Designing an antibody Fv against a flagellar protein from Bacilli

The target is a flagellar protein from Bacilli, or possibly one domain of it. The binding site is mostly helical. It runs from F8 to I17, continues into a loop at D19 and K20, and takes in helical patches around Q33 and from K62 to E69, described more closely as we go.

Target sequence: MNQLQTVFDITVEMKQILDKDISSNEREATIEQLNNLLLQREPFLEQLTPPFSEQEDLLGKKLVLLNQEVQHLMDQLFSTLKTEIKQMNRQKKSNKNYTNPYHNVHVMDGMYLDKKK

Starting Fv: VH: DVQLQESGPSLVKPSQTLSLTCSVTGDLIFKGLSSWIRKFPGNRLEYMGYVLSERNFLYNPSLKSRISITRDTSKNQYYLDLNSVTTEDTATYYCANGVLFYWGQGTLVTVSA VL: DIVLTQSPATLSVTPGNSVSLSCRASQSVSFYLHWYQQKSHESPRLLIKYEDERDSGIPSRFSGSGSGTDFTLSINSVETEDFGMYFCQQFDKSPFTFGGGTKLEIK

Structures and outcomes here are all computed, so every statement about binding is a prediction drawn from a modeled interface, not a measurement. Binder residues are marked VH or VL and numbered sequentially along each chain, and unmarked residues belong to the target. Each round modifies the best design so far, called the baseline, and is compared with it.

1. The first substitution is VH V99L, in CDR-H3, where valine packs against V12. Predicted binding is stronger, and this design becomes the baseline. Leucine keeps V12 and also reaches D9 and E13, although VL F91 loses a backbone hydrogen bond to Q16. The longer aliphatic side chain probably covers more of the helix face.

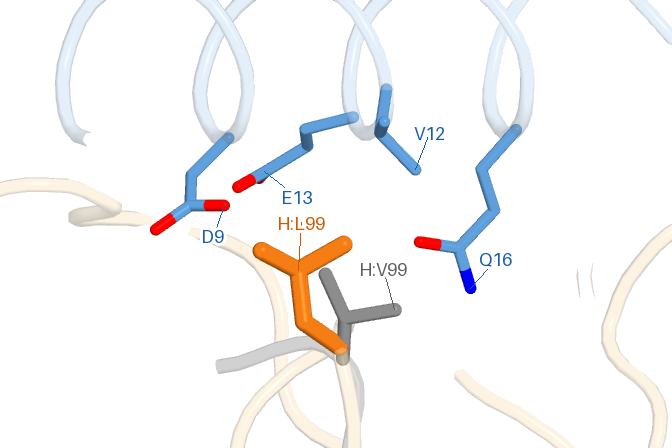
VH V99L near target D9, V12, E13 and Q16, with the old side chain gray, the new one orange and target residues blue. Dashes in these pictures mark polar contacts in a single prediction; the text goes by what most predictions agree on, which may be fewer bonds.

2. VL Y50L replaces a CDR-L2 tyrosine that packs on F8 and V12, hydrogen-bonds to D9 and makes a backbone hydrogen bond with K62. The variant ranks far worse and is dropped. The model cannot place it reliably, so its contacts are unknown. Leucine lacks both the flat ring and the hydroxyl, which plausibly suit a spot where hydrophobic and acidic residues meet.

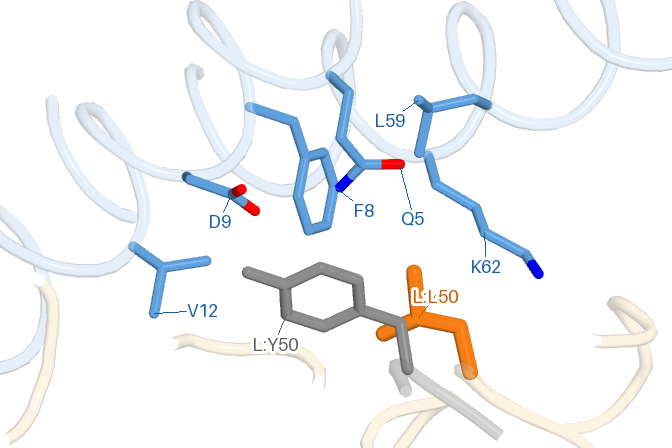
VL Y50L with target Q5, F8, D9, V12, L59 and K62.

3. VL E53M changes a glutamate in the same loop that only grazes Q5 and L59. Predicted binding is essentially unchanged, and the baseline stays. Methionine packs on L59, VH L33 gains packing on E13, and VL Y50 trades its backbone hydrogen bond with K62 for packing. A hydrophobic contact at this edge seems to add little overall.

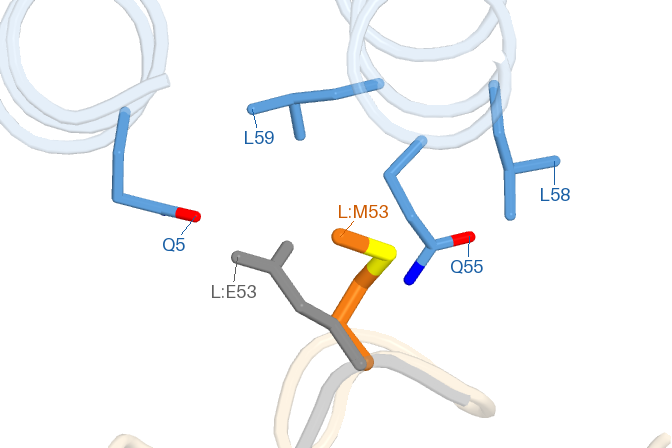
VL E53M with target Q5, Q55, L58 and L59.

4. VL Y50D puts aspartate in place of the tyrosine that contacts F8, D9, V12 and K62. This is a much poorer predicted binder and is discarded. Again no dependable pose emerges. Aspartate would bring negative charge near D9, but since neutral leucine also fares badly, loss of the tyrosine itself is the likelier common cause.

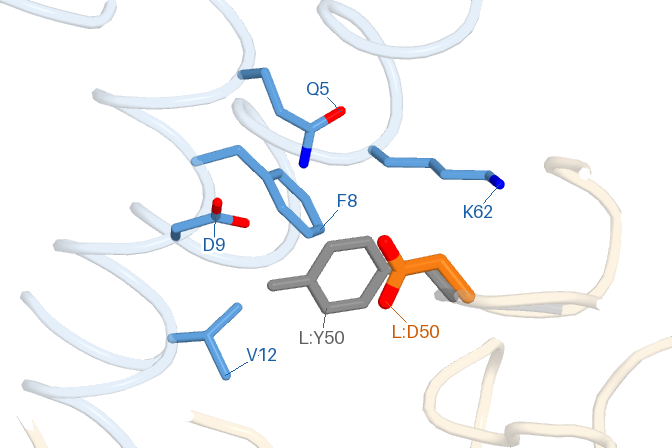
VL Y50D with target Q5, F8, D9, V12 and K62.

5. VH F57A + VH F101N removes two rings. The first residue bonds to K20 through its backbone, and the second just brushes D9. The pair is predicted to be tolerated, with no gain, and is not kept. Alanine preserves the K20 bond, as expected for a main-chain interaction. Asparagine finds no lasting contact, and VH F30 comes off D9 and I10. Neither ring appears essential.

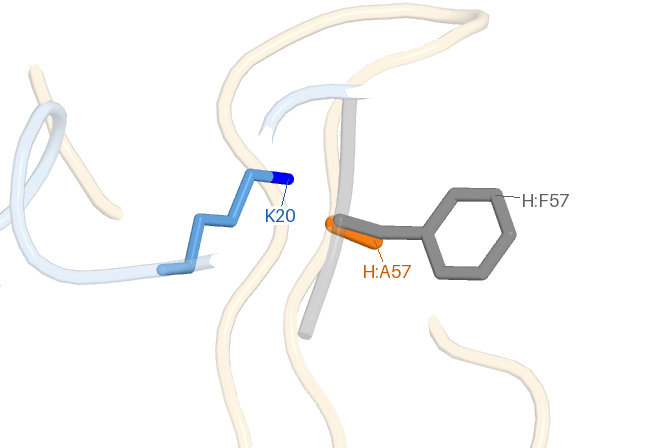
VH F57A beside target K20.

6. Next is VH F30S + VL S94Q. The CDR-H1 phenylalanine packs on D9, I10 and E13, while the CDR-L3 serine has no stable contact. The design ranks better and becomes the baseline. The new serine only skims Q33 and the glutamine makes no persistent contact, so their own contacts do not explain the gain. However, VH K31 now packs on Q40 and VH L33 on E13. CDR-H1 may have settled differently, though neither substitution can be credited alone.

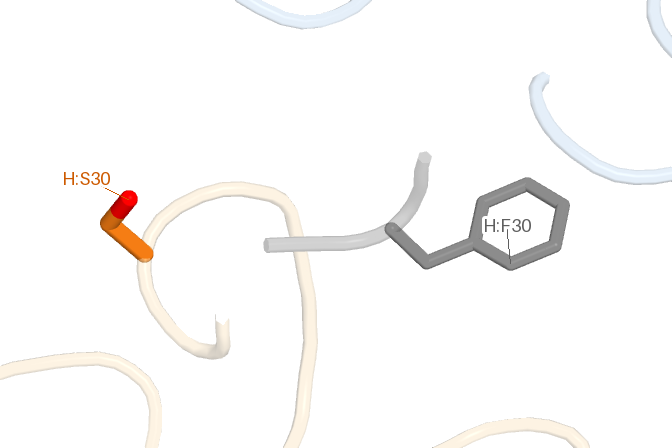
VH F30S, with the old binder laid onto the new pose and no target residue close enough to be drawn.

7. VH L33Y alters a CDR-H1 leucine that packs on E13, Q16 and I17 and bonds to E13 through its backbone. Predicted binding is weaker, so leucine stays. Tyrosine retains only the packing on E13. Its large ring probably fits poorly against this stretch of helix.

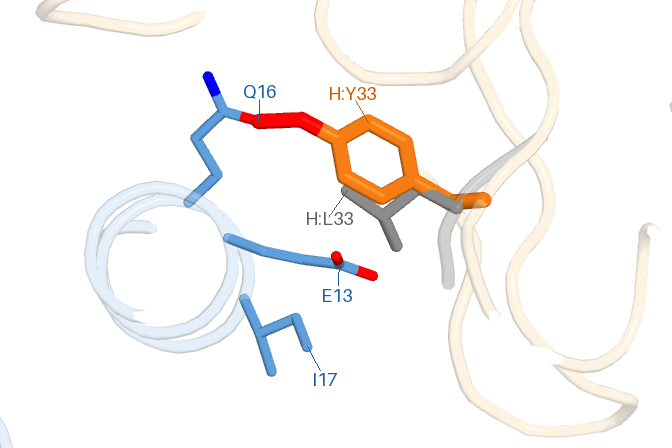
VH L33Y with target E13, Q16 and I17.

8. This round combines VH G32K + VH L99I + VL F31W + VL F96Y. Beforehand, the glycine lightly touches E13 and Q33, the leucine packs on D9 and V12, VL F31 lies on F8, K62 and L65, and VL F96 rests on Q16. The set is predicted to be severely damaging and is dropped. Lysine forms a salt bridge with E13 and tyrosine adds a hydrogen bond to Q16, but isoleucine swaps V12 for E13 and tryptophan swaps L65 for L66. VL Y32 also loses packing on E69, and VL K93 its salt bridge with D19. Disturbed packing may outweigh the new polar bonds, but no single culprit can be named.

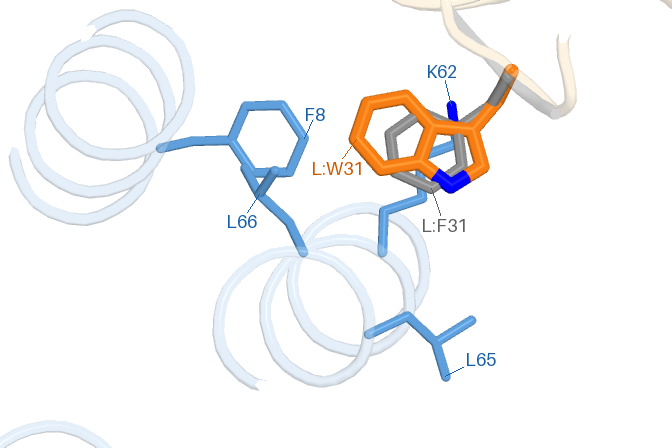
VL F31W with target F8, K62, L65 and L66.

9. In VH R55Y + VH N56T + VL Y50M + VL F96S, the outgoing arginine grazes N25 and E26, and the asparagine hydrogen-bonds to K20 and T30. The tyrosine contacts F8, D9, V12 and K62, and the phenylalanine packs on Q16. Predicted binding is far weaker, and the baseline holds. No trustworthy pose is available. Given rounds 2 and 4, losing VL Y50 could be enough, though the other substitutions may contribute.

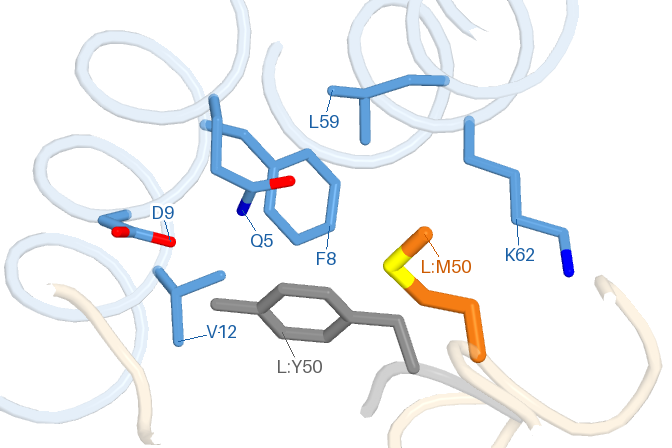
VL Y50M with target Q5, F8, D9, V12, L59 and K62.

10. VH L52F + VL E53Q changes a CDR-H2 leucine packed on I17 and Q33, along with the glutamate at the fringe of Q5 and L59. The result is a better predicted binder and becomes the baseline. Phenylalanine keeps both contacts and extends to L37, while glutamine hydrogen-bonds to Q5. VH N56 gives up its bond to T30 and packs on Q33. Fuller coverage of the hydrophobic I17 and L37 patch, the new hydrogen bond, or both could account for the gain.

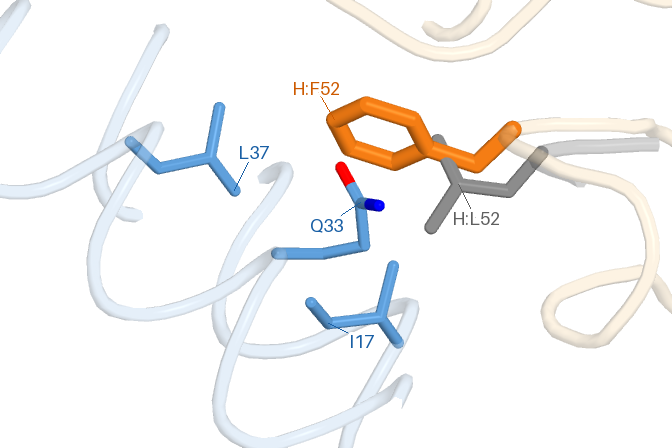
VH L52F with target I17, Q33 and L37.

11. VH L33A + VH N56D replaces the leucine lying across E13, Q16 and I17 and the asparagine packed on Q33. It ranks worse and is set aside. Alanine keeps only the backbone bond to E13. Aspartate stays on Q33 and forms a salt bridge with K20, which also gains a hydrogen bond from VH Y50. As in round 7, lost packing at VH position 33 is a plausible cost, although the aspartate is not tested separately.

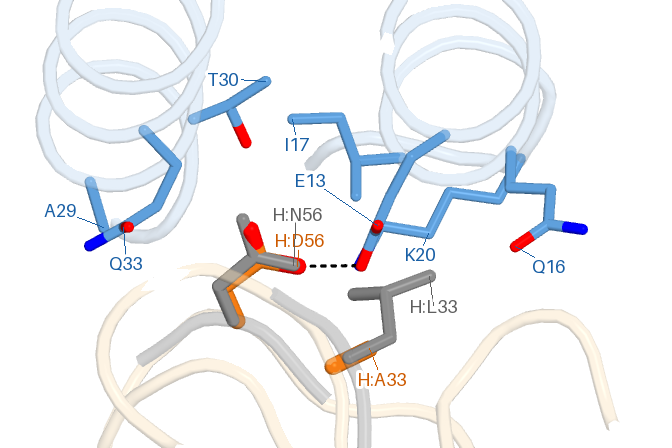
VH N56D and VH L33A with target E13, Q16, I17, K20, A29, T30 and Q33.

12. VH R55H + VH F101Y involves residues that pack on A29 and D9, respectively. The ranking hardly moves, and neither substitution is kept. Both contacts survive, and the new tyrosine hydrogen-bonds to D9 while VL Y50 loses its own bond to that residue. One donor seems simply to replace another.

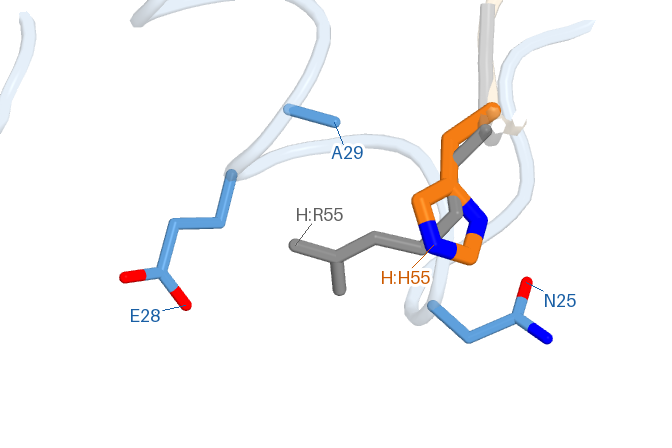
VH R55H with target N25, E28 and A29.

13. VH Y50I + VH L99F replaces a CDR-H2 tyrosine bonded to the backbone of Q16 and the leucine covering D9, V12 and E13. The pair is predicted to be damaging and is not carried forward. Isoleucine makes no sustained contact, and phenylalanine reaches only what leucine already did. VH F52 and VL F91 gain contacts with Q16, but VH K31 leaves Q40, VH L33 loses its backbone bond to E13, and VL K93 nears the like-charged K15. Either the missing tyrosine or the bulkier ring could be responsible.

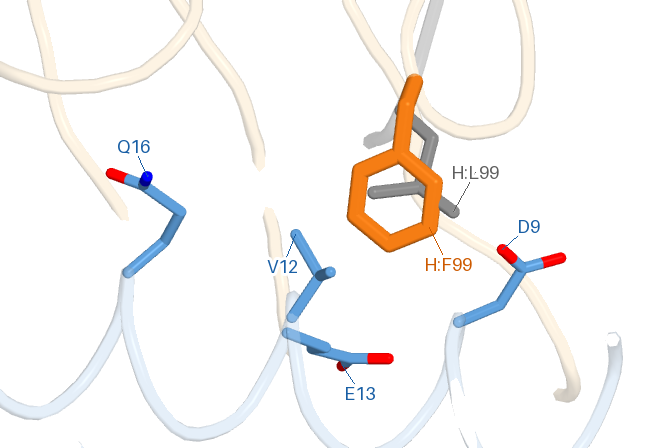
VH L99F with target D9, V12, E13 and Q16.

14. VL D92H changes a CDR-L3 aspartate that holds K15 by a salt bridge and a backbone hydrogen bond, while sitting near the like-charged E69. Predicted binding stays about level, and aspartate is retained. Histidine keeps just the backbone bond. Losing an attraction and a repulsion together probably evens out.

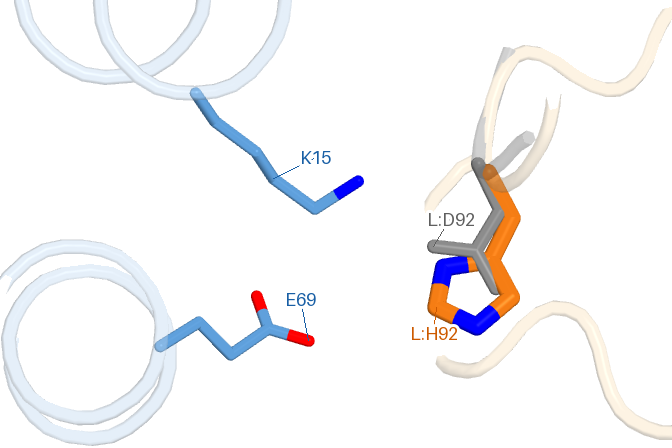
VL D92H with target K15 and E69.

15. The substitutions here are VH G32H + VH L33P + VH N56V + VL F91L. The glycine grazes E13, the leucine has its backbone bond to E13 and packing on E13, Q16 and I17, the asparagine rests on Q33, and the phenylalanine on V12. The combination is predicted to be advantageous and becomes the baseline. Histidine packs on E13 and hydrogen-bonds to it and to Q40. Proline loses the backbone bond and I17 but, unlike tyrosine or alanine, keeps packing on Q16. Valine nestles among I17, A29, T30 and Q33, while VL L91 makes only faint contact. VH Y50 now packs on Q16 and I17, and VH S53 on Q33. This closer VH fit probably outweighs the loss of the contacts from VH L58 to K20 and VL K93 to D19, though credit belongs to the group.

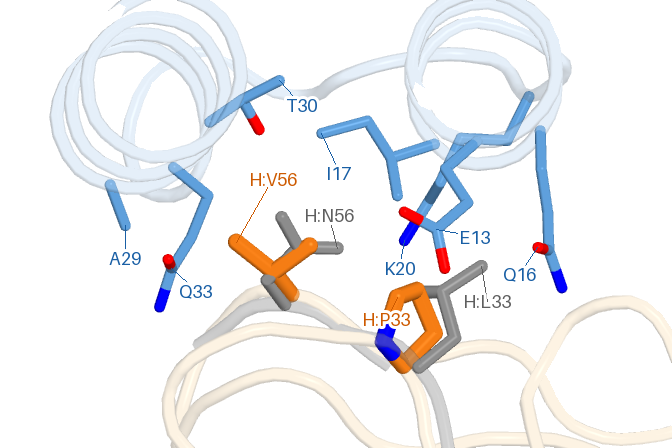
VH N56V and VH L33P with target E13, Q16, I17, K20, A29, T30 and Q33.

16. VH P33K + VH Y50H + VH S53G + VL Y32F replaces the proline on E13 and Q16, the tyrosine on Q16 and I17, and the serine on Q33. It also changes a CDR-L1 tyrosine that packs on K15, L66 and E69 and hydrogen-bonds to E69. Predicted binding weakens, and the baseline stands. Lysine hydrogen-bonds to Q16, but histidine has no stable contact, glycine scarcely reaches Q33, and phenylalanine gains V12 while losing E69. VH H32 lets go of Q40, and VH V56 of I17 and Q33. New CDR-L3 bonds to Q16 and D19 apparently cannot offset this widespread loosening.

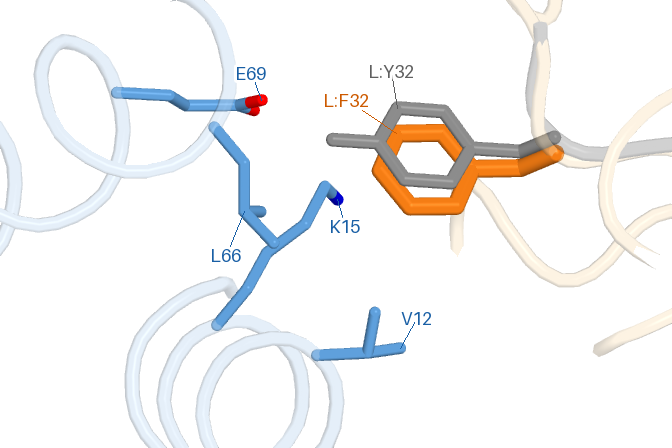
VL Y32F with target V12, K15, L66 and E69.

The best design is the one from round 15, which ranks far better than the start and has a confidently modeled interface. It carries VH F30S + G32H + L33P + L52F + N56V + V99L and VL E53Q + F91L + S94Q.

Final Fv: VH: DVQLQESGPSLVKPSQTLSLTCSVTGDLISKHPSSWIRKFPGNRLEYMGYVFSERVFLYNPSLKSRISITRDTSKNQYYLDLNSVTTEDTATYYCANGLLFYWGQGTLVTVSA VL: DIVLTQSPATLSVTPGNSVSLSCRASQSVSFYLHWYQQKSHESPRLLIKYEDQRDSGIPSRFSGSGSGTDFTLSINSVETEDFGMYFCQQLDKQPFTFGGGTKLEIK

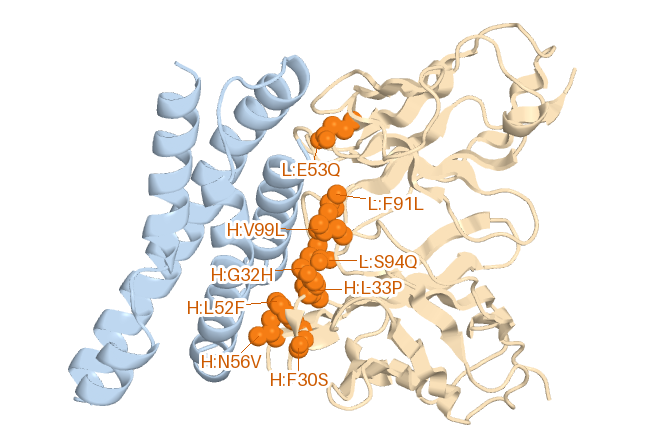
The whole final complex, with the target pale blue, the binder pale orange and side chains that differ from the start as orange spheres.

The predictions favor close packing along the helix from F8 to I17. The clearest preferences are tyrosine at VL 50, against F8, D9 and V12, and leucine over valine at VH 99. Evidence from combined substitutions supports a compact residue at VH 33 that packs on E13 and Q16, and tyrosine at VH 50. It also supports phenylalanine at VH 52 and valine at VH 56 around I17 and Q33. VL F31 and VL Y32 cover the helix from K62 to E69. Polar partners complete the modeled interface: VH H32 for E13 and Q40, VL Q53 for Q5, and VL D52 for K62.

VH 55, 57 and 101 and VL 92 appear more forgiving. The predictions argue against replacing VL Y50, putting a large ring at VH 33, or giving up packing in exchange for an extra salt bridge or hydrogen bond.